Researcher: The target is a DUF255 domain-containing protein: MKYLLIVMLMISSLSSKAQKIYSFNQLDSLQNIEKKNIIVFVSASWCNYCKAMDETVFKEPAIIKLLDQQYYFVELNAEDQTPIVYQNHKFSFNPSLGFHEMAIILANKQKLTFPSIYILTNANEILYQHKGFIKATNLFKVLNNIKY

The starting antibody Fv, numbered sequentially along each chain, is: VH: DVQLQESGPSLVKPSQTLSLTCSVTGDSISSGVWSWIRKFPGNRLEYMGYVNSDDETHYNPSLKSRISITRDTSKNQYYLDLNSVTTEDTATYYCANTYSFYWGQGTLVTVSA VL: DIVLTQSPATLSVTPGNSVSLSCRASQSIFTSLHWYQQKSHESPRLLIKAASTLASGIPSRFSGSGSGTDFTLSINSVETEDFGMYFCQQDFYLVDTFGGGTKLEIK

In silico complex, binder last:
């Protein structure tokens, strides 16, 4: 009985809400069910500020709730070599530039900076972009002020 | 409000370098994406390439060995150099900010002996 | 390279009639397609951005549609000032490309 109670307490302490993360491959089906804006977090595996945002900003309960209600949240590793299929187009890694085509396209001829945040409509119009780290309070203001 | 103005020679001899200047007013070239585009006789448009705010460039592969795009933020100008020109490089040359869809008025450059 | 094919090359129309101009991309470019009008000795004039968004100051008789590979510029009730060259441009990936143009002329 004593050990069973301890195990039950440890199981309940692990119960927490995590940020839902979608892939670009899922967006076509999701947009057919419910149209939402898309937030893309562009990162690289070596990026310390990207890791800091994963561990703080995207774990903030107010951010998690807002993203779950109003957005499809996508993480994109700019150096991922796995193809993405989205809206009948295959996006591949570009070996000459060393980045995934999706990251290059989002940057729109500007320098790729990590982290970066892009907010898109379901028609891929860029509503907002931010280069570098953004605090949870500032990201919340941006997300809450964008109208669907 | 934003204006782009091309300047440079209207006549260049074959094998020489074509050098053009784009002067920008109403905005700073320290940010944004700054392009060169040309229109051949017969109305065919060709994107030549760009320079961005970090001096990164990307050129049309058909021109890659001959083209250079540079900028001088202190003068608020950016430049086109096209090496080893032939009569096939005769065109109207435009500078453009493709990020905000602003175009210069264009300058005709003739390549002729 | 992403090739843009415009059709028809020439379109003859009586003022007051409606027309549609086609631009087809060799691969998907989403909605990263823009339409320009260019009259003799002038710079290109933006009509439609991002496939369907009417540019500032452009009359509402112009409209754009399409996504992916097939795009259409429509002109409702053509006016005499609308005659000239029409180009599509894609800016989807690194190096832009242009269509070969459609000449809109009086019938």
């Amino acid at each position: 009985m004593k050990y069973l109670l301890i195990v039950m307490l440890m199981i309940s302490s692990l119960s927490s809400k995590a940020q839902k993360i979608y892939s670009f491959n899922q967006l076509d089906s999701l947009q057919n069910i419910e149209k939402k804006n898309i937030i893309v977090f562009v990162s690289a595996s070596w990026c310390n500020y990207c890791k800091a945002m994963d561990e703080t900003v995207f774990k903030e309960p107010a951010i998690i709730k807002l993203l779950d209600q109003q957005y499809y949240f996508v993480e994109l590793n700019a150096e991922d070599q796995t193809p993405i299929v989205y809206q009948n187009h295959k996006f591949s890694f570009n070996p000459s530039l060393g980045f995934h085509e999706m990251a290059i396209i989002l940057a729109n001829k500007q320098k790729l900076t990590f982290p970066s945040i892009y907010i898109l409509t379901n028609a891929n119009e860029i509503l907002y972009q931010h280069k570098g780290f953004i605090k949870a309070t500032n990201l919340f203001k941006v997300l809450n002020n964008i109208k669907y | 409000d934003v204006q782009l103005q091309e300047s440079g020679p209207s006549l260049v001899k074959p094998s020489q370098t074509l050098s053009l200047t784009c002067s920008v007013t109403g905005d700073s070239i320290s940010s944004g994406v700054w392009s060169w585009i040309r229109k051949f006789p017969g109305n065919r448009l060709e994107y030549m390439g760009y320079v961005n705010s970090d001096d990164e460039t990307h050129y049309n592969p058909s021109l890659k060995s001959r083209i250079s795009i540079t900028r001088d933020t202190s003068k608020n100008q950016y430049y086109l150099d096209l090496n080893s020109v032939t009569t096939e490089d005769t065109a109207t040359y435009y500078c453009a900010n493709t990020y905000s869809f602003y175009w210069g008025q264009g300058t005709l450059v003739t390549v002729s002996a | 390279d992403i090739v843009l094919t415009q059709s028809p090359a020439t379109l003859s129309v009586t003022p007051g009639n409606s027309v549609s101009l086609s631009c087809r991309a060799s691969q998907s470019i989403f909605t990263s397609l823009h339409w320009y009008q260019q009259k003799s000795h002038e710079s290109p004039r933006l009509l439609i951005k991002a496939a369907s968004t009417l540019a500032s100051g452009i009359p509402s008789r112009f409209s754009g549609s399409g996504s992916g590979t097939d795009f259409t510029l429509s002109i409702n009730s053509v006016e005499t000032e609308d005659f000239g060259m029409y180009f599509c441009q894609q800016d989807f990936y690194l190096v832009d490309t242009f269509g070969g143009g459609t000449k809109l002329e009086i019938k």

Modeller: All structures and binding effects here are computed predictions, not measurements.

Researcher: Explain what the first trial, light-chain F30→Y, does to binding.

Modeller: It greatly impairs predicted binding. This CDR-L1 phenylalanine nestles among target Y86, Q87, H89, F91 and N124, and with tyrosine there is no reliable bound pose. The added hydroxyl may lack room or a hydrogen-bond partner in that largely aromatic pocket. The starting design remains the reference, our best so far.

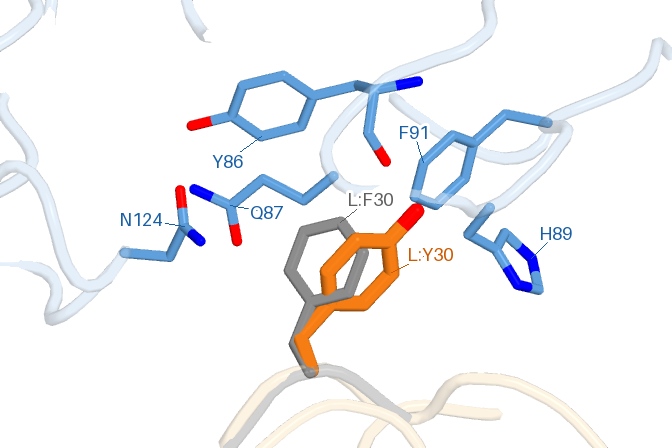
Light-chain F30→Y is overlaid on the earlier pose, with the old side chain gray, the new one orange, and target Y86, Q87, H89, F91 and N124 blue. Only one of the repeated predictions is pictured each time, with dashes for its possible hydrogen bonds; the text counts only contacts that most of the models share.

Researcher: Is light-chain S28→D predicted to strengthen or weaken binding?

Modeller: Predicted to weaken it sharply. The CDR-L1 serine only grazes target H89, yet aspartate leaves the antibody's placement uncertain. Charge beside the pocket for light-chain F30 may be unwelcome, but so slight a contact doesn't explain the loss.

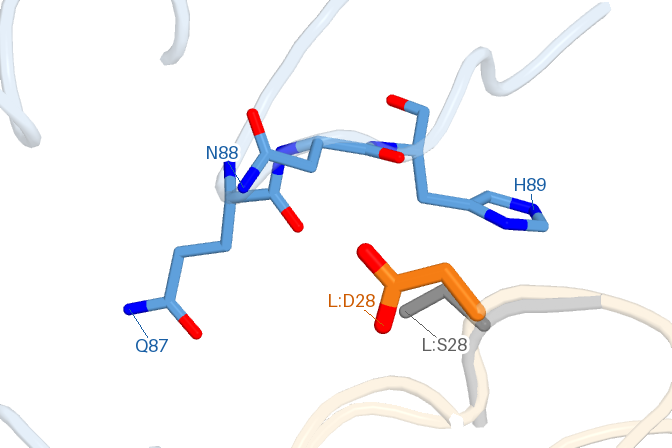
Light-chain S28→D is overlaid on the earlier pose near target Q87, N88 and H89.

Researcher: Pick the word for binding with heavy-chain N52→D: stronger or weaker?

Modeller: Much weaker, in the prediction. This CDR-H2 asparagine hydrogen-bonds to the backbone of target K109, and the variant has no dependable pose. Aspartate is similar in size but lacks the amide's hydrogen-bond donor, which that backbone may require.

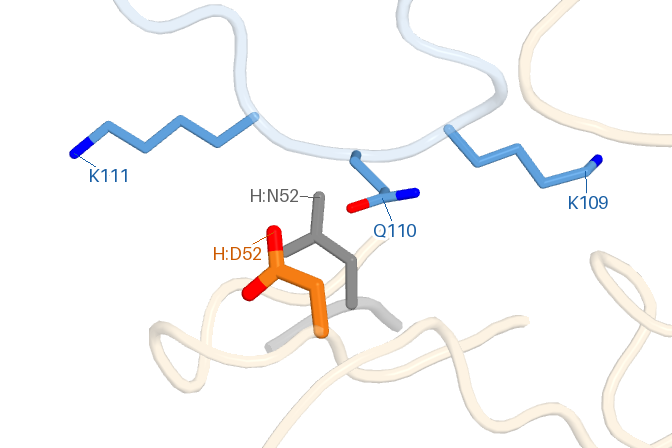
Heavy-chain N52→D is shown with target K109, Q110 and K111.

Researcher: Does light-chain F92→D weaken or strengthen the grip?

Modeller: It weakens the modelled grip severely. The CDR-L3 ring rests against target H89, F91 and I105, while aspartate yields no convincing complex. A small, charged group is probably a poor cover for this mostly nonpolar surface.

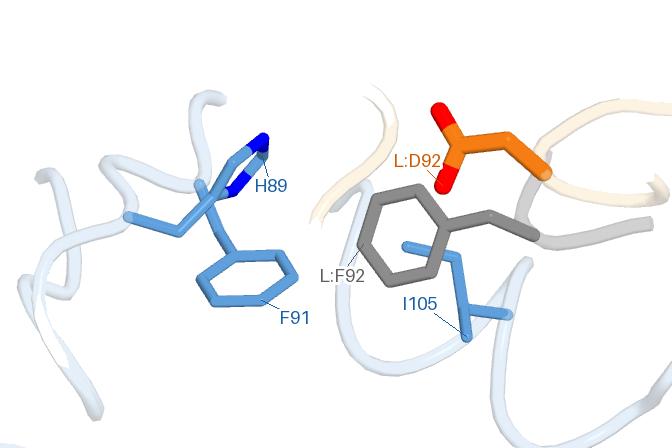
Light-chain F92→D is shown with target H89, F91 and I105.

Researcher: What's the likely effect of heavy-chain Y50→N and Y99→N together?

Modeller: A predicted gain in binding, so both enter the reference. In CDR-H2, Y50 leans on target K109, which N50 only brushes. In CDR-H3, Y99 hydrogen-bonds to target Q129, whereas N99 just reaches target N108.

Elsewhere, heavy-chain V33 gains contact with target Q110, and light-chain L94 with target K109. Light-chain F92 loses target F91, and light-chain Y93 loses its hydrogen bond to target N94. Smaller side chains may let the antibody settle differently around the target's K109 loop, but neither edit can be credited alone.

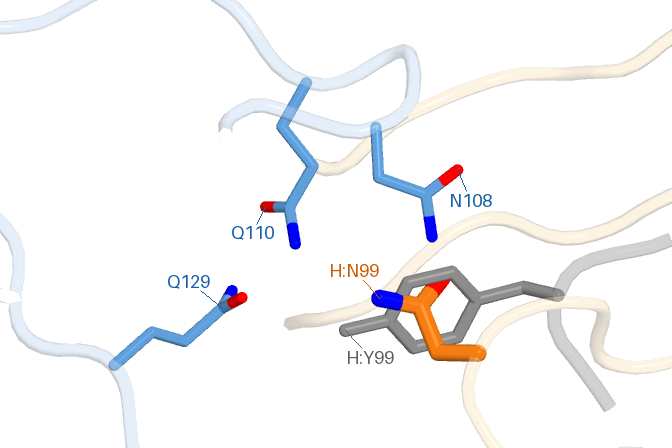
Heavy-chain Y99→N is shown with target N108, Q110 and Q129.

Researcher: Is binding gained or reduced with light-chain F92→L?

Modeller: Neither; predicted binding is about the same, and the reference keeps phenylalanine. Leucine preserves the contact with target I105, which light-chain Y93 now also meets. Given the aspartate result, this position seems to need hydrophobic character more than an aromatic ring.

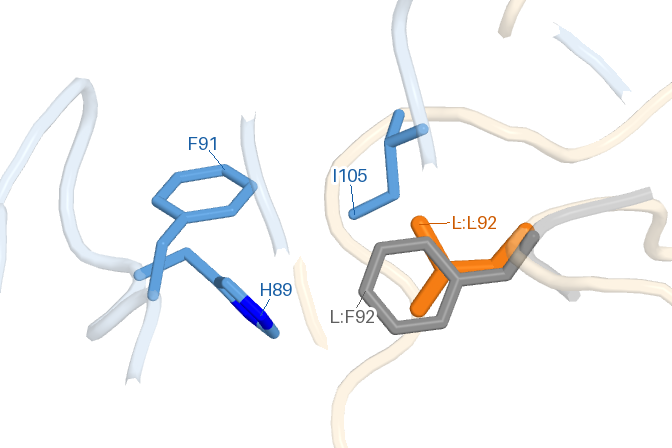
Light-chain F92→L is shown with target H89, F91 and I105.

Researcher: Explain what light-chain F30→Y does on the current reference.

Modeller: It again badly impairs predicted binding. Phenylalanine still occupies the pocket around target Y86 and F91, and tyrosine again gives no trustworthy pose. The heavy-chain edits apparently do nothing to accommodate the hydroxyl.

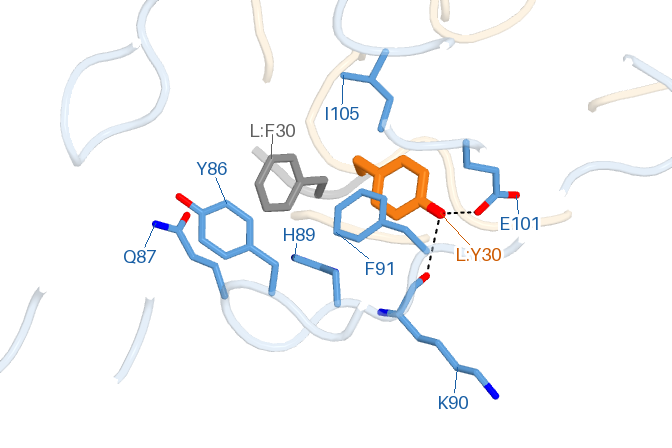
Light-chain F30→Y is shown with target residues including Y86, Q87, H89 and F91.

Researcher: And is heavy-chain N52→D now predicted to strengthen or weaken binding?

Modeller: Predicted to weaken it greatly, this time with a pose to inspect. The hydrogen bond to target K109's backbone and the packing against target Q110 disappear, leaving aspartate skimming target K111. Heavy-chain E56 gains a salt bridge to target K111, while heavy-chain D54 loses one to target K131. This supports a need for the neutral amide, even with lysines nearby.

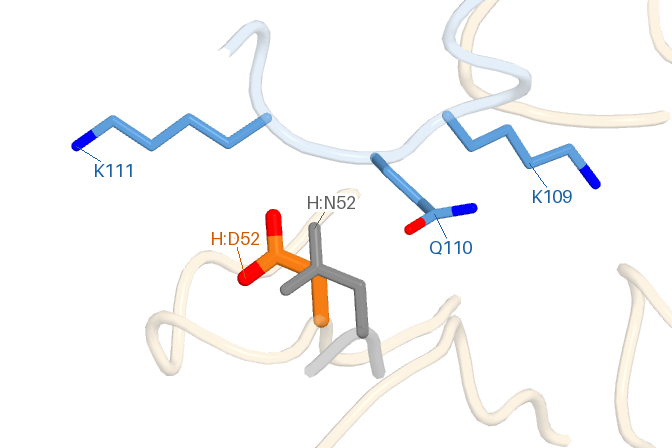
Heavy-chain N52→D appears beside target K109, Q110 and K111.

Researcher: Stronger or weaker with heavy-chain N99→L?

Modeller: Weaker, as computed. Leucine makes fuller contact with target N108 than asparagine does, but other contacts go: heavy-chain V33 with target Q110, light-chain K49 with target E125, and the salt bridge from heavy-chain D54 to target K131. Fitting a hydrophobic group against this polar spot may shift the antibody away from its other partners.

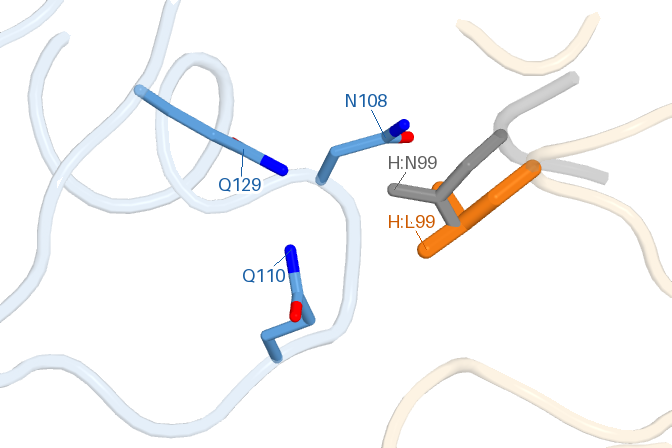
Heavy-chain N99→L is shown with target N108, Q110 and Q129.

Researcher: Tell me whether light-chain S52→L weakens or strengthens the grip.

Modeller: Neither; the predicted grip is essentially unchanged, so serine stays. It sits in CDR-L2, hardly reaching target A123, and leucine finds no lasting partner. Light-chain L94 picks up target L97 without evident benefit. The edited position is probably too peripheral to matter much.

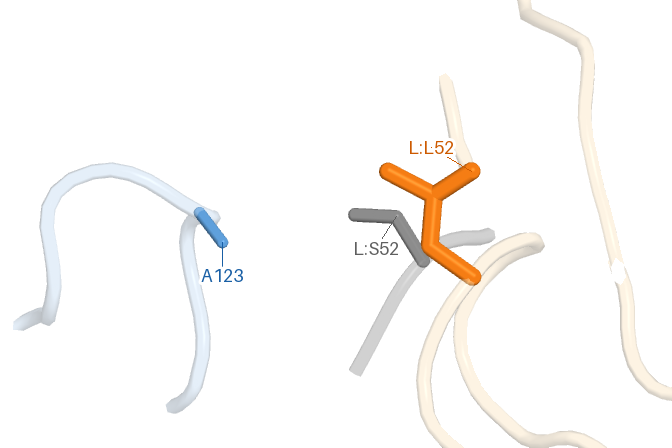
Light-chain S52→L is shown with target A123.

Researcher: What's the likely effect of heavy-chain D54→K with light-chain F30→L?

Modeller: A large predicted loss. In CDR-H2, D54 lies against target K111 and forms a salt bridge with target K131. Lysine holds no stable contact, plausibly because like charges repel. Leucine in the light chain keeps target Y86 and F91 but gives up Q87, H89 and N124.

Light-chain K49 also loses its packing and salt bridge with target E125, and light-chain Y93 its hydrogen bond to target E101. Either edit, or both, could be responsible.

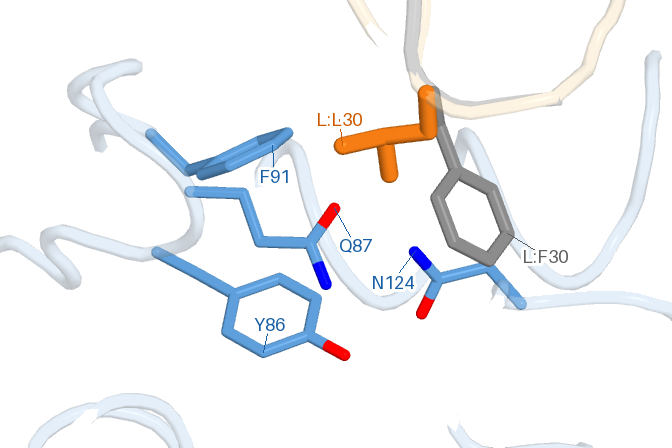
Light-chain F30→L is shown with target Y86, Q87, F91 and N124, with the old binder overlaid on the new pose.

Researcher: Is binding gained or reduced with heavy-chain V33→E?

Modeller: Predicted binding is heavily reduced. This CDR-H1 valine sits against target K109 and Q110, and the glutamate variant cannot be placed reliably. A neighbouring lysine doesn't guarantee a salt bridge: the longer, charged side chain may not fit where compact valine does.

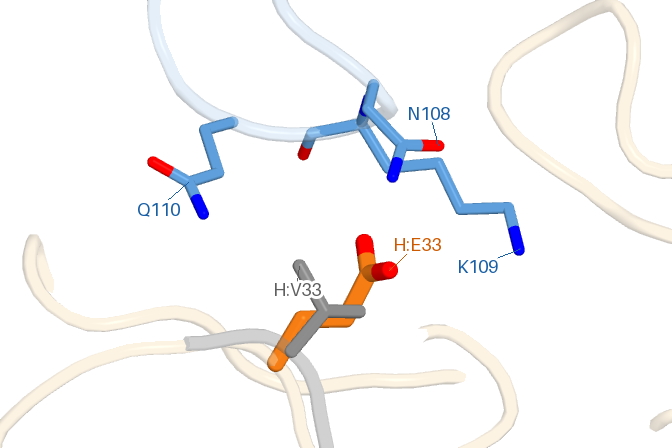
Heavy-chain V33→E is shown with target N108, K109 and Q110.

Researcher: Explain what light-chain Y93→S does to binding.

Modeller: It enhances predicted binding and joins the reference. The CDR-L3 tyrosine's hydrogen bond to target E101 is lost, and serine only brushes target K109, while light-chain T53 gains contact with target E125. Removing bulk may ease the fit elsewhere, though the local contacts don't explain the gain.

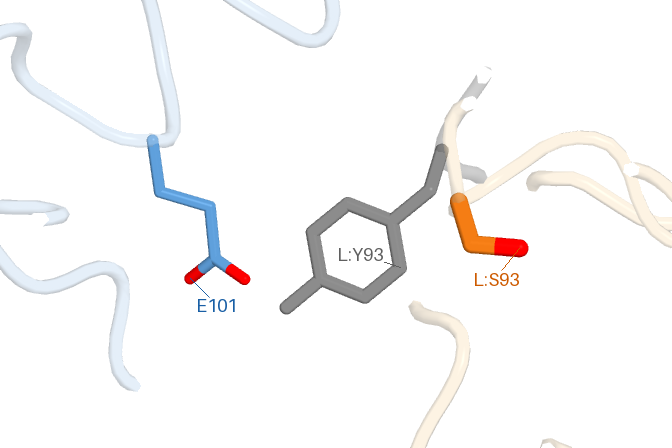
Light-chain Y93→S is shown with target E101.

Researcher: Is heavy-chain N52→E predicted to strengthen or weaken binding?

Modeller: Predicted to weaken it drastically, with no credible pose. Asparagine still bonds to the backbone of target K109 in the reference. Glutamate reaches farther than aspartate but is likewise negative and lacks a side-chain donor, so the same explanation may apply.

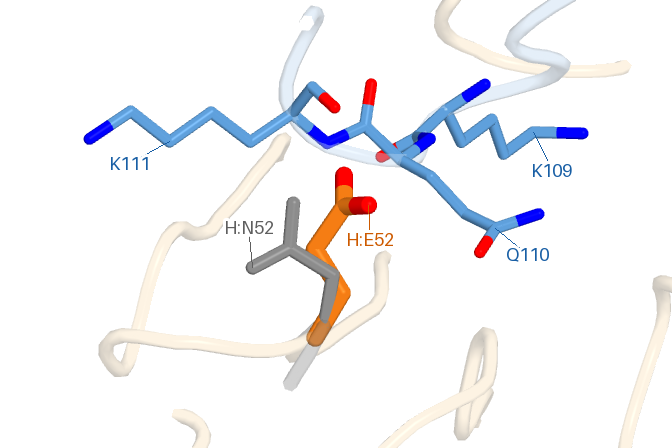
Heavy-chain N52→E is overlaid on the earlier pose near target K109, Q110 and K111.

Researcher: Which word fits heavy-chain S53→D: stronger or weaker?

Modeller: Stronger, by prediction, and the edit is carried forward. This CDR-H2 serine scarcely meets target K131, whereas aspartate forms a salt bridge with it and a hydrogen bond to the backbone of target K111. Heavy-chain D54 also gains a salt bridge to target K111, as heavy-chain E56 loses its packing there. The carboxylate seems well placed to meet both a positive charge and a backbone donor.

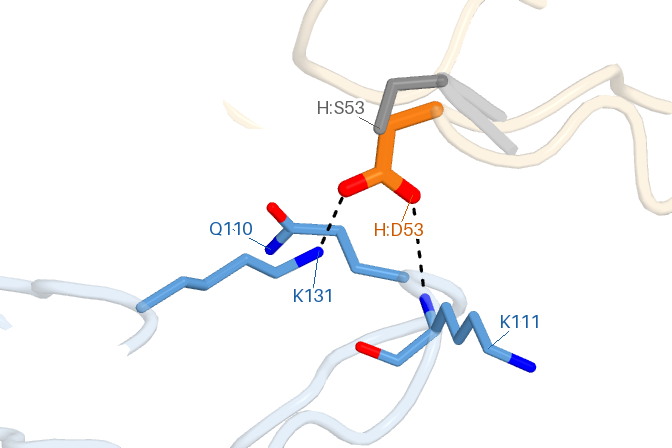
Heavy-chain S53→D is shown with target Q110, K111 and K131.

Researcher: Does heavy-chain V33→Y loosen or tighten the grip?

Modeller: It greatly loosens the modelled grip. Valine fits against target K109 and Q110, while tyrosine leaves the complex unresolved. Glutamate and tyrosine differ chemically but are both larger than valine, which suggests that space here is tight.

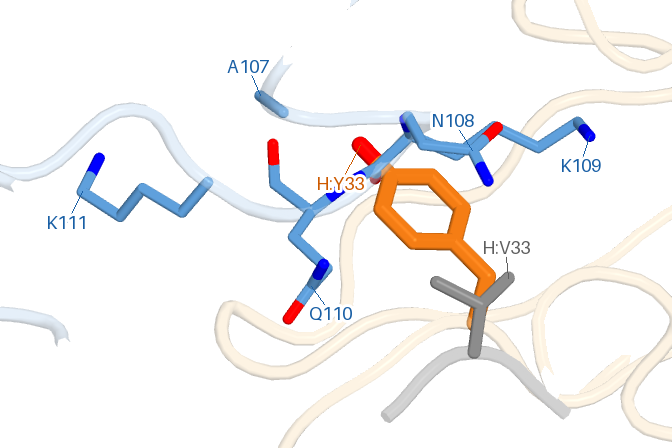
Heavy-chain V33→Y is overlaid on the earlier pose beside target A107 through K111.

Researcher: What's the likely effect of light-chain F30→T plus F92→W?

Modeller: A large loss in predicted binding, with no reliable pose. In the reference, light-chain F30 fills its pocket around target Y86 and F91, and light-chain F92 meets target H89, E101 and I105. Threonine may underfill the pocket and tryptophan may crowd its neighbours, but their effects can't be separated.

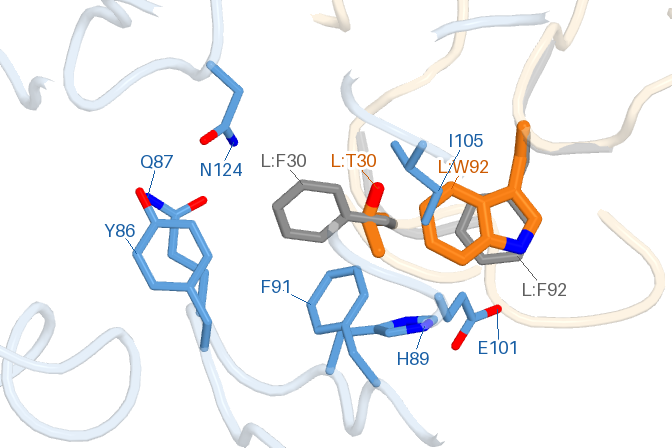
Light-chain F30→T and F92→W are overlaid on the earlier pose near target Y86, H89, F91, E101 and I105.

Researcher: Which design is best overall?

Modeller: The one with heavy-chain Y50→N, S53→D and Y99→N, plus light-chain Y93→S. It is predicted to bind far better than the start, and its interface is modelled with confidence.

Its sequence is: VH: DVQLQESGPSLVKPSQTLSLTCSVTGDSISSGVWSWIRKFPGNRLEYMGNVNDDDETHYNPSLKSRISITRDTSKNQYYLDLNSVTTEDTATYYCANTNSFYWGQGTLVTVSA VL: DIVLTQSPATLSVTPGNSVSLSCRASQSIFTSLHWYQQKSHESPRLLIKAASTLASGIPSRFSGSGSGTDFTLSINSVETEDFGMYFCQQDFSLVDTFGGGTKLEIK

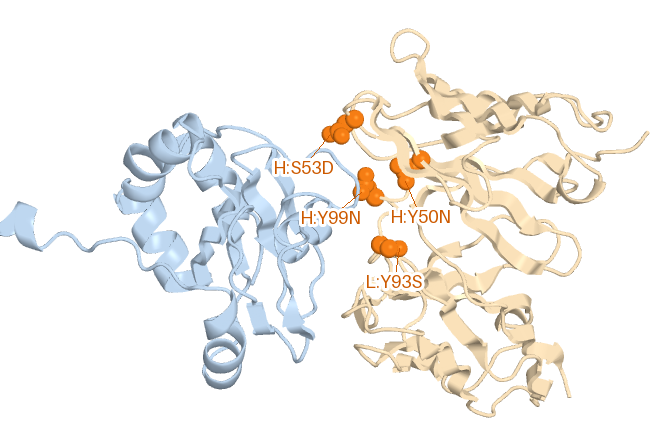
The final complex shows the target in pale blue and the binder in pale orange, with side chains that differ from the start as orange spheres.

Researcher: What does this target want from a binder?

Modeller: The predictions favor phenylalanine at light-chain 30, in the pocket of target Y86, Q87, H89, F91 and N124, and a hydrophobic side chain, phenylalanine or leucine, at light-chain 92 against target I105.

Around target K109, they favor compact heavy-chain V33 and the backbone-bonding amide of heavy-chain N52. Negative charge suits heavy-chain 53 and probably 54, facing target K131 and K111. Light-chain D96 and K49 add salt bridges to target K109 and E125 respectively, though neither is edited in these trials. Small polar residues are favored over tyrosine at light-chain 93 and, as a pair, at heavy-chain 50 and 99.

The predictions argue against acids at heavy-chain 52 or light-chain 28 and 92, larger residues at heavy-chain 33, leucine at heavy-chain 99, and even an added hydroxyl on light-chain F30.